A binder for this peptidase from Campylobacterales faces a surface of mixed chemistry. The site is built largely of strands, on which nonpolar and aromatic side chains lie among charged and polar ones. Covering nonpolar surface is generally favorable, but a polar group stripped of its water needs a new partner, and every side chain must fit the space available.

Target sequence: MNENIITLEYVDVFDNDKQKNISFSKDLVNHNCIKSLFALLVDGESMQPLIKDKSVVIADLSKKQLEDDSIYIIYFENKMWIKKAKFSNDEFNFISINDNFKHLVYKQKDVHVVAKVVLTFTKL

Starting design, a helical minibinder of 93 residues: SVSLEELVDRARAFLDGLSKEETEKYVEEFLESPKVKALGVSDEILKNFGDVLRNYKKMTRARFKQILAVAFGLDLETFEKALNIIIEIKDNQ

The predicted pose of the binder on its target:
């Protein structure tokens, strides 16, 4: 029995929405978040610049408090985005770190925070 | 505390017992419910929740889970509350 292994399902939108699995050690995450984890396959530039296309991200739905420099899935304009949270002037904003997208800054009040990204798995 | 997998299974079990016509009726009542408006969730997210429920039978479990968890933007407690409200609507028929 692999009691120290988490297996999460995700949708492979590049393979007819087939269910795929990703497995990893529980040692890679805080054990109190395991029930709130989900996996998401990154689809194109709408979720970049930080995380490469076709990476699998692991995110925690229970992380409601924003942390400076942490990475979040946010929802606005009918899309999901992956952005870094930055705290300044007593408020949080969401920013990209890719130079091509550095002018896109979103205020916390204008978006819905979905989950905190805790791991990424990227093919080289 | 409730898990994402548990909430997805409860939502699927609820929807498996409904016709298309029943689902449409209960989603319409859900969107107008004062209890739903008290959740503090934007109308856009609530409408998307309703759309996902209406289209449940056209998608895989993995797709359904992903949309509910991610595109929805609700924490698990709020997800559970929304689900309980629509179940209650059916139970009061």
């Amino acid at each position: 029995m692999n009691e120290n292994i988490i297996t999460l399902e995700y949708v492979d939108v590049f393979d007819n929405d087939k269910q795929k699995n990703i497995s990893f050690s529980k040692d890679l995450v805080n054990h109190n978040c395991i029930k709130s984890l989900f996996a998401l396959l990154v689809d194109g530039e709408s979720m970049q610049p930080l995380i490469k296309d076709k990476s699998v991200v692991i995110a925690d739905l229970s992380k409601k408090q924003l942390e400076d420099d942490s990475i979040y899935i946010i929802y606005f304009e009918n899309k999901m985005w992956i952005k870094k949270a930055k705290f300044s002037n007593d408020e949080f904003n969401f920013i990209s770190i890719n130079d091509n997208f550095k002018h896109l800054v979103y205020k916390q009040k204008d978006v819905h925070v979905v989950a905190k990204v805790v791991l990424t798995f990227t093919k080289l | 505390s409730v898990s994402l997998e548990e909430l997805v299974d409860r939502a699927r079990a609820f929807l498996d017992g409904l016709s298309k016509e029943e689902t449409e009726k209960y989603v319409e009542e859900f969107l107008e419910s004062p209890k739903v408006k008290a959740l503090g969730v934007s109308d856009e997210i609530l409408k998307n929740f309703g759309d996902v429920l209406r289209n449940y039978k056209k998608m895989t479990r993995a797709r359904f889970k992903q949309i509910l968890a991610v595109a929805f933007g609700l924490d698990l407690e709020t997800f559970e509350k929304a689900l309980n409200i629509i179940i209650e609507i059916k139970d009061n028929q």

All structures and binding effects described here are computed predictions, not laboratory measurements. Every swap is made in the binder, and each mutant is built from and compared with the template, the best design so far.

## Mutant 1

Leu4Ala/Asp75Thr alters a residue in helix 1 and another in a loop, neither in steady contact with the target. The mutant is inferior by the score and has no reliably predicted binding mode. Contacts do not explain this, and either swap could be responsible.

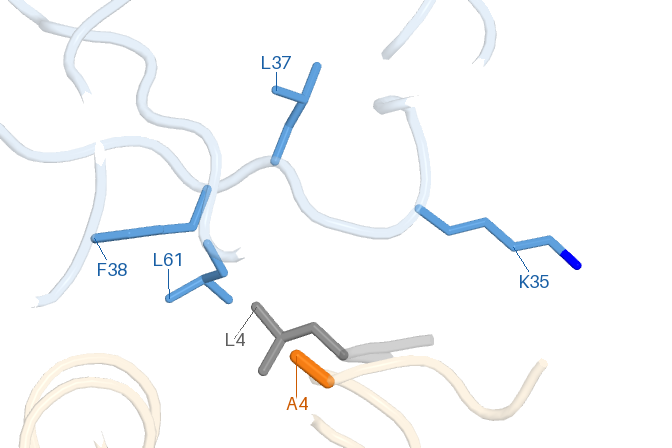
Leu4Ala, with the old side chain gray, the new one orange, and target Lys35, Leu37, Phe38 and Leu61 blue. The close-ups each come from a single predicted structure, whose polar contacts are dashed; some don't hold up in repeat predictions, and the text doesn't count them.

## Mutant 2

Ala62Met lengthens a helix 5 side chain that rests against target Gln19. By the score, the result is inferior. The binder can no longer be placed with confidence, perhaps because methionine needs more room than this spot offers.

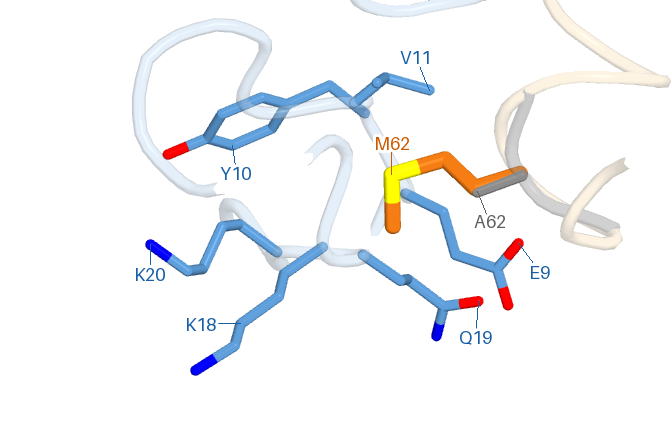
Ala62Met, laid onto the template's pose, near target Glu9, Val11 and Gln19.

## Mutant 3

Asp75Ser changes only the loop aspartate, which has no lasting target partner. This mutant is also inferior, and its placement is uncertain. Since both serine and threonine accompany a decline, the carboxylate may matter indirectly, possibly by stabilizing the loop.

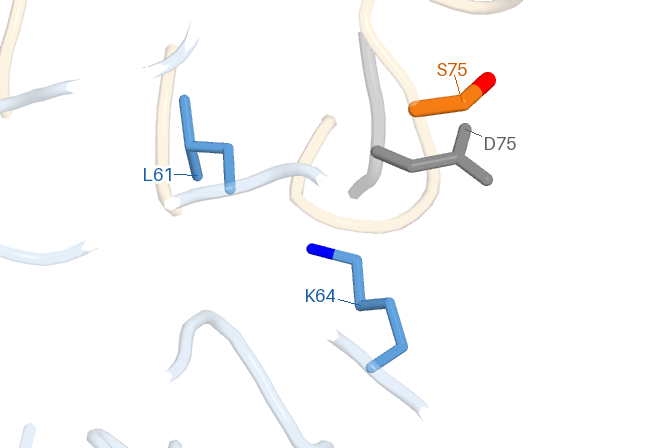
Asp75Ser with target Leu61 and Lys64.

## Mutant 4

Ile67His puts an imidazole on helix 5, where isoleucine makes no steady target contact. The score is essentially unchanged, so the starting design remains the template. Histidine finds no partner either, although binder Arg63 gains a salt bridge to target Asp17.

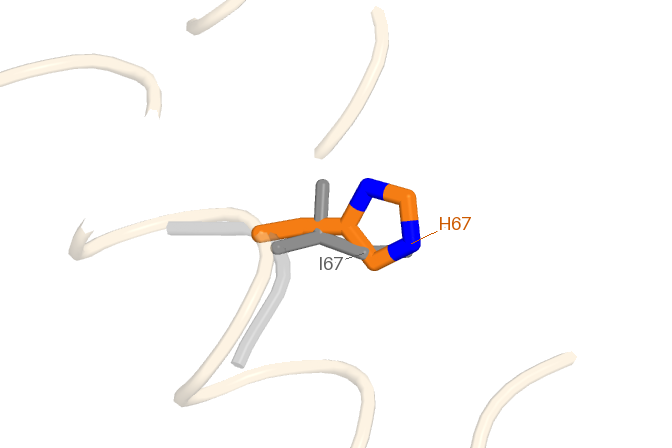
Ile67His, with no target residue close enough to draw.

## Mutant 5

Gln66Met/Gly73Thr replaces a helix 5 glutamine lying against target Val11 and a loop glycine that grazes target His112. The pair proves inferior. No dependable pose emerges; losing the amide or restricting the flexible glycine backbone could each be the cause.

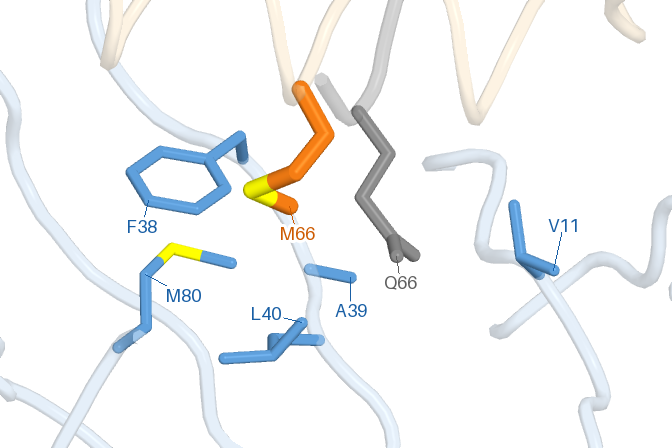
Gln66Met with target Val11, Phe38, Leu40 and Met80.

## Mutant 6

Glu44Ile/Ala71Ile places isoleucines in helices 4 and 5, at positions lacking steady target contacts. The mutant is far superior by the score and becomes the template.

The binder shifts on the site. Ile44 lies against target Val111 and His112, while Ile71 meets target Tyr75 and forms a backbone hydrogen bond to target His112. Binder Leu74 also reaches target Ser36. Added nonpolar burial probably helps, as may removing a negative charge near target Asp110, but the two swaps share the credit.

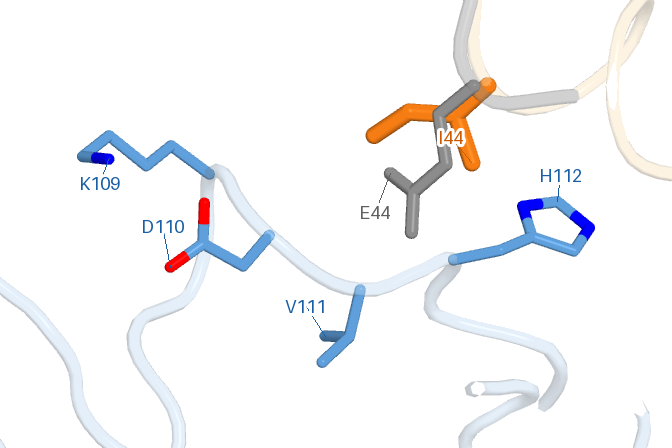
Glu44Ile, with the old binder laid onto the new pose, beside target Lys109, Asp110, Val111 and His112.

## Mutant 7

Ile44Glu/Val70Tyr returns glutamate to the position touching target Val111 and His112. It also enlarges a helix 5 valine that contacts target Phe38, Tyr75, Met80 and Val114 and makes a backbone hydrogen bond to target His112. The outcome is far inferior, with no trustworthy pose. Burial of a charge, crowding by the tyrosine, or both may be to blame.

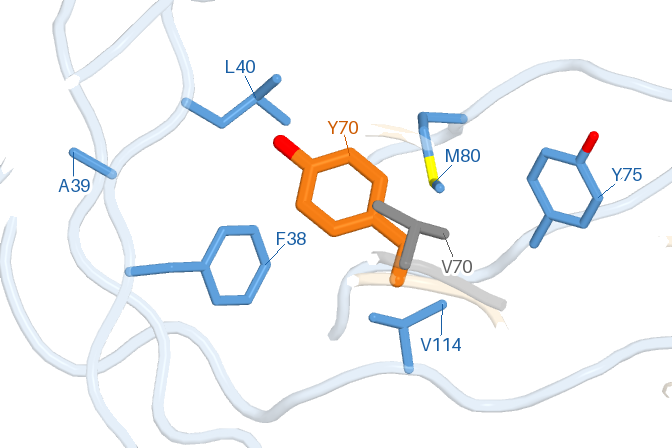
Val70Tyr among target Phe38, Tyr75, Met80 and Val114.

## Mutant 8

Arg63Glu reverses a charge on helix 5 that only brushes target Val13 and Asp17. By the score it is far inferior. The predicted complex becomes uncertain, plausibly because glutamate repels that aspartate: charges can interact even where direct contact is slight.

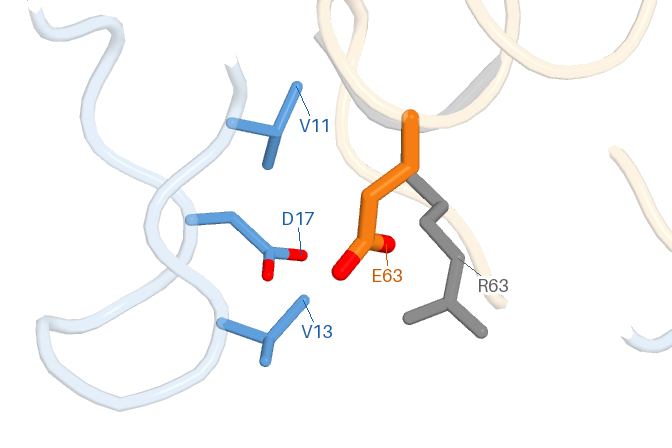
Arg63Glu, laid onto the template's pose, with target Val11, Val13 and Asp17.

## Mutant 9

Ile71Glu makes acidic the residue that leans on target Tyr75 and forms a backbone hydrogen bond to target His112. This single swap is far inferior and leaves the binding mode unresolved. A carboxylate is costly to dehydrate and probably a poor substitute for hydrocarbon against an aromatic ring.

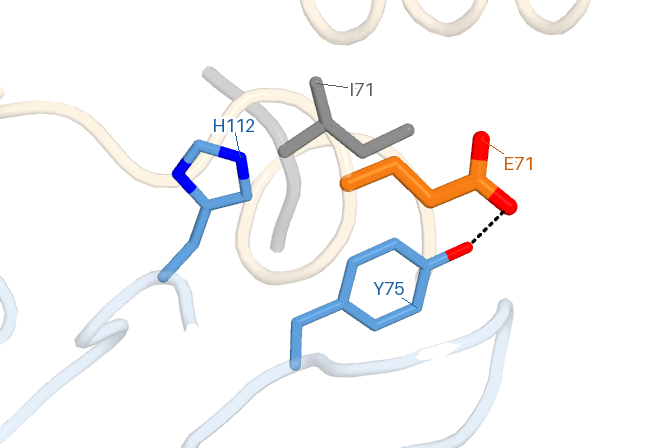
Ile71Glu with target Tyr75 and His112.

## Mutant 10

Thr60Ser/Leu74Val trims two loop residues. Thr60 touches and hydrogen-bonds to target Asp17, and Leu74 spans target Ser36, Leu61 and Ser62. The mutant is inferior to the template.

Ser60 keeps both interactions, but Val74 reaches only target Ser36. New contacts from binder Arg63 to target Val11 and Val13, and from binder Gln66 to target Phe38, do not compensate. Valine's shorter reach is the likelier cause, though it is not tested alone.

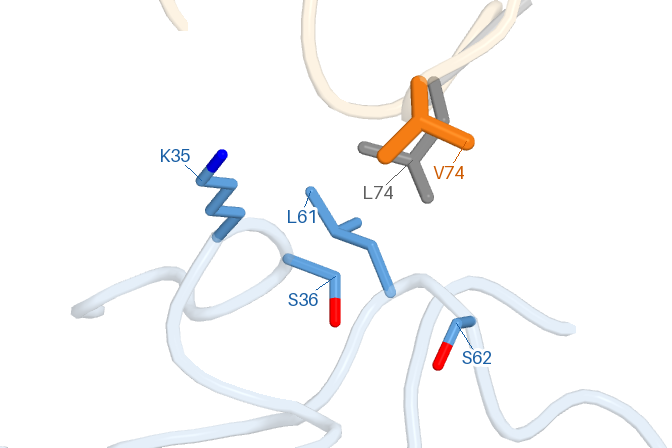
Leu74Val with target Lys35, Ser36, Leu61 and Ser62.

## Mutant 11

Ile44Arg/Ile71Tyr replaces the two isoleucines that together cover target Val111, His112 and Tyr75. The score marks it as far inferior. In a shifted pose, Arg44 has no steady partner, and Tyr71 touches target Tyr75 but lacks the backbone hydrogen bond. Binder Asn48 also leaves that target ring. Larger, more polar side chains seem to fit this patch poorly.

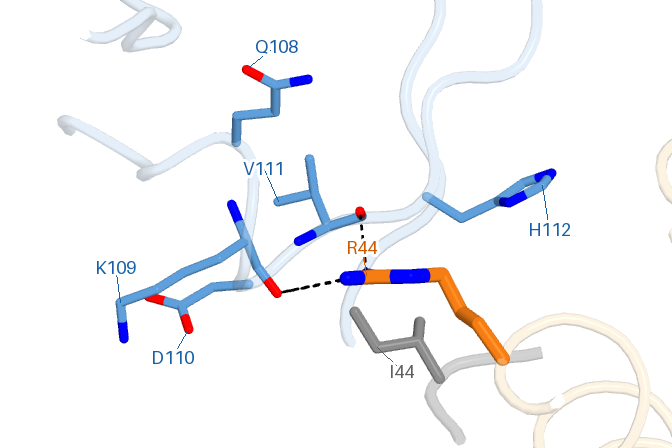
Ile44Arg near target Asp110, Val111 and His112.

## Mutant 12

Asn48Met exchanges a helix 4 amide, set against target Tyr75, for a longer thioether. The mutant is far inferior. Met48 touches both Tyr75 and His112 of the target, but binder Val70 loses its contact with the first and its backbone hydrogen bond to the second, and binder Leu74 leaves target Ser36. The local gain appears to unseat other parts of the interface.

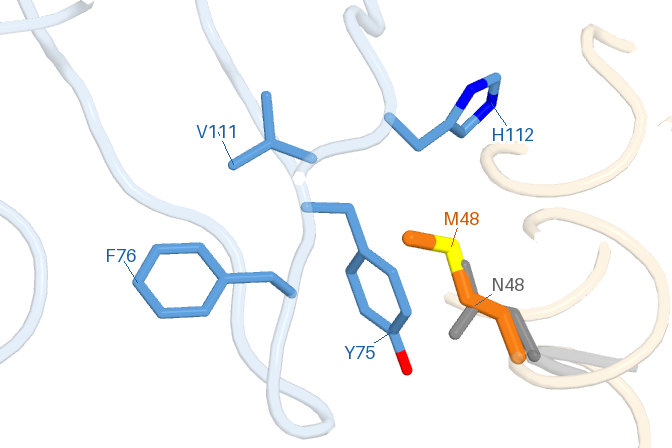
Asn48Met with target Tyr75, Phe76, Val111 and His112.

## Mutant 13

Gln66Leu removes the amide from a residue now touching target Val11 and Met80. It is inferior by the score. Leucine keeps only the valine contact, binder Val70 loses its backbone hydrogen bond, and binder Leu74 parts from target Ser36, although binder Arg63 engages target Val13 and Asp17. Glutamine's combination of reach and polarity may suit this position.

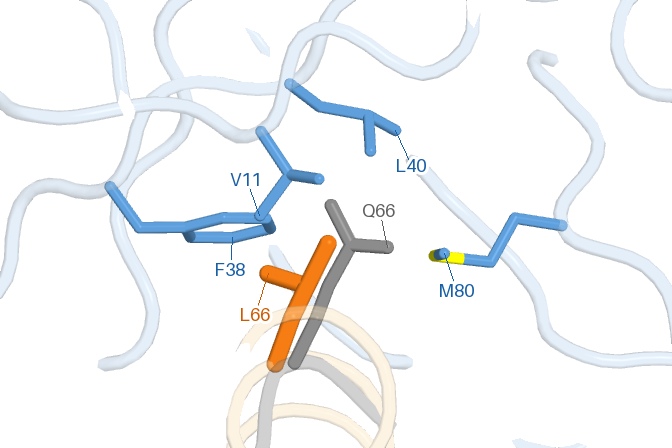
Gln66Leu with target Val11, Phe38, Leu40 and Met80.

## Mutant 14

Asp51Tyr puts an aromatic ring on helix 4, where aspartate just skims target Asn78. The result is far inferior, and no convincing pose is found. So light a contact explains little; the ring's bulk is one possible cause.

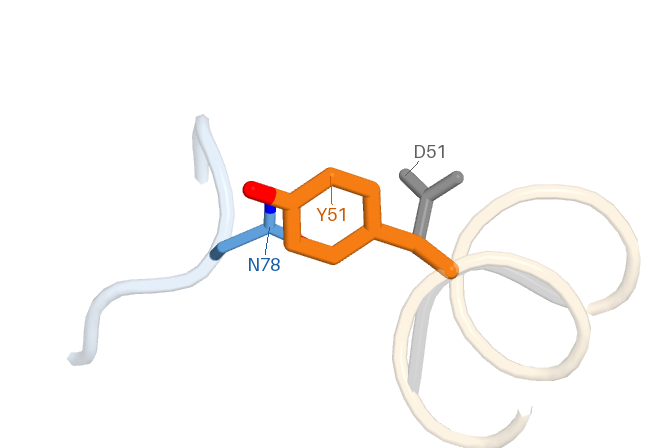
Asp51Tyr, laid onto the template's pose, beside target Asn78.

## Mutant 15

Ile67His is now made on a template in which Ile67 touches target Tyr75. The mutant is superior by the score and is carried forward.

His67 hydrogen-bonds to target Tyr75 and nestles against it and target Asn78 and Met80. Binder Arg63 gains contact with target Val13 and a salt bridge to target Asp17, while binder Val70 loses its backbone hydrogen bond. The same swap is neutral in mutant 4, so its value probably depends on the shifted pose, which brings a partner within the imidazole's reach.

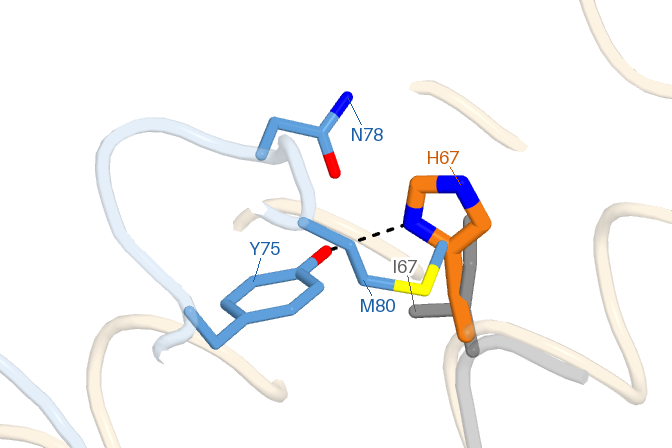
Ile67His with target Tyr75, Asn78 and Met80.

## Mutant 16

Ile45Gln/Ile71Tyr alters a helix 4 residue resting on target His112 and the isoleucine beside target Tyr75. This combination is far inferior. Both new side chains touch target His112, but position 71 loses its backbone hydrogen bond, binder positions 70 and 71 both leave target Tyr75, and binder Leu74 leaves target Ser62. Tyr71 is again suspect, though never tested alone.

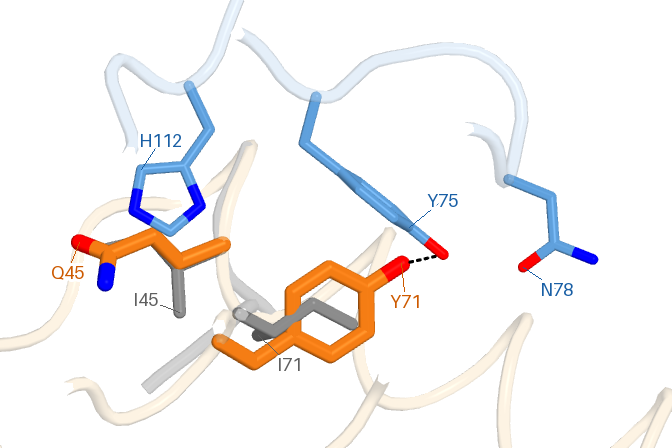
Ile71Tyr and Ile45Gln with target Tyr75, Asn78 and His112.

## Mutant 17

Val70Ala shrinks the side chain facing target Phe38, Tyr75, Met80 and Val114. Superior by the score, this mutant becomes the template. Ala70 keeps only target Met80 and Val114 from that group but regains the backbone hydrogen bond to target His112. The smaller residue probably lets helix 5 settle closer to the strand.

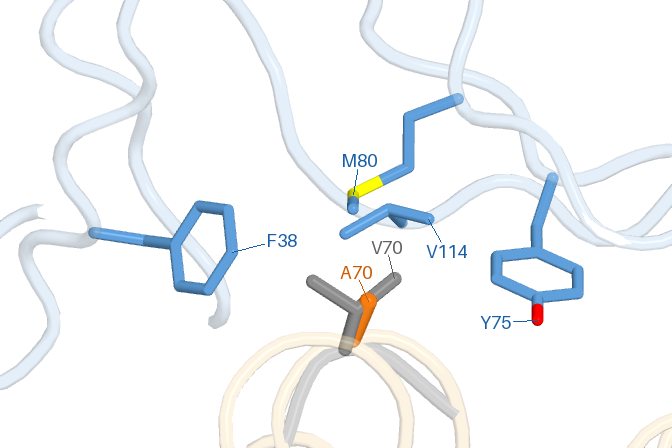
Val70Ala among target Phe38, Tyr75, Met80 and Val114.

## Mutant 18

Asp51Leu replaces the aspartate at the fringe of target Asn78. The score is about level, and the swap is not kept. Leu51 contacts target Glu77 and Asn78 without evident benefit. As the charge appears dispensable, tyrosine's poor showing here more likely reflects its size or shape.

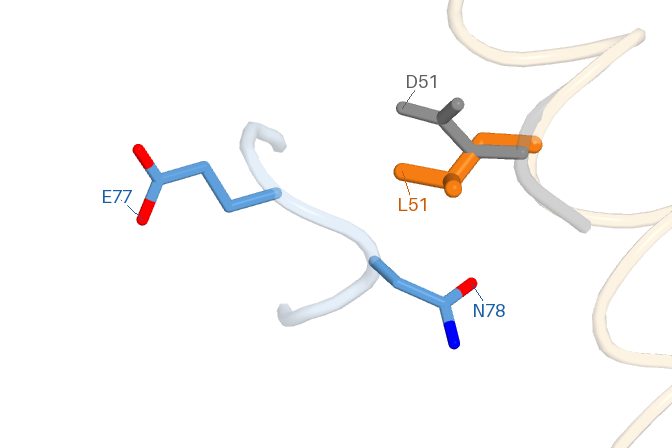
Asp51Leu with target Glu77 and Asn78.

## The final design

The best design is mutant 17, which carries Glu44Ile/Ile67His/Val70Ala/Ala71Ile. It is far superior to the start by the score, and its interface is confidently predicted.

Final sequence: SVSLEELVDRARAFLDGLSKEETEKYVEEFLESPKVKALGVSDIILKNFGDVLRNYKKMTRARFKQHLAAIFGLDLETFEKALNIIIEIKDNQ

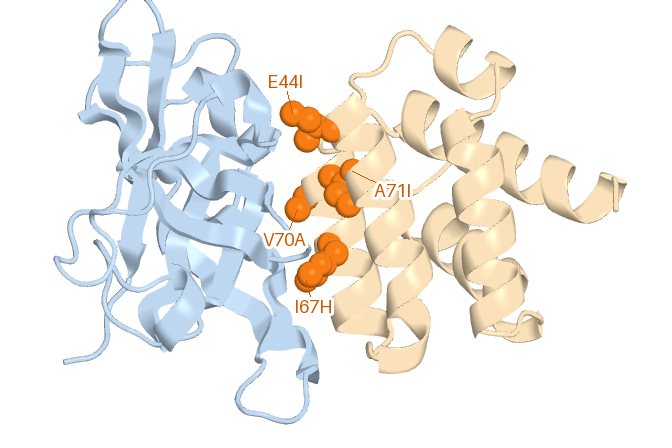
The final complex, with the target pale blue, the binder pale orange, and side chains that differ from the start as orange spheres.

The predictions favor a binder that surrounds target Tyr75 and His112 with moderately sized side chains: isoleucines at binder positions 44, 45 and 71, asparagine at 48, and a hydrogen-bonding histidine at 67. A small alanine at 70 suits target Met80 and Val114 and accommodates backbone hydrogen bonds from positions 70 and 71 to target His112.

Around this center, they favor polar partners for the target's acids, with binder Thr60 and Arg63 at target Asp17 and binder Lys65, which is never varied, at target Glu9. Binder Ala62 and Gln66 cover target Val11, and Leu74 has the length to reach the target's loops. They disfavor acids at binder positions 63 and 71, methionine at 48 or 62, tyrosine at 51, leucine at 66 and loss of Asp75. On the weaker evidence of paired swaps, charge at 44 and tyrosine at 70 or 71 are also best avoided.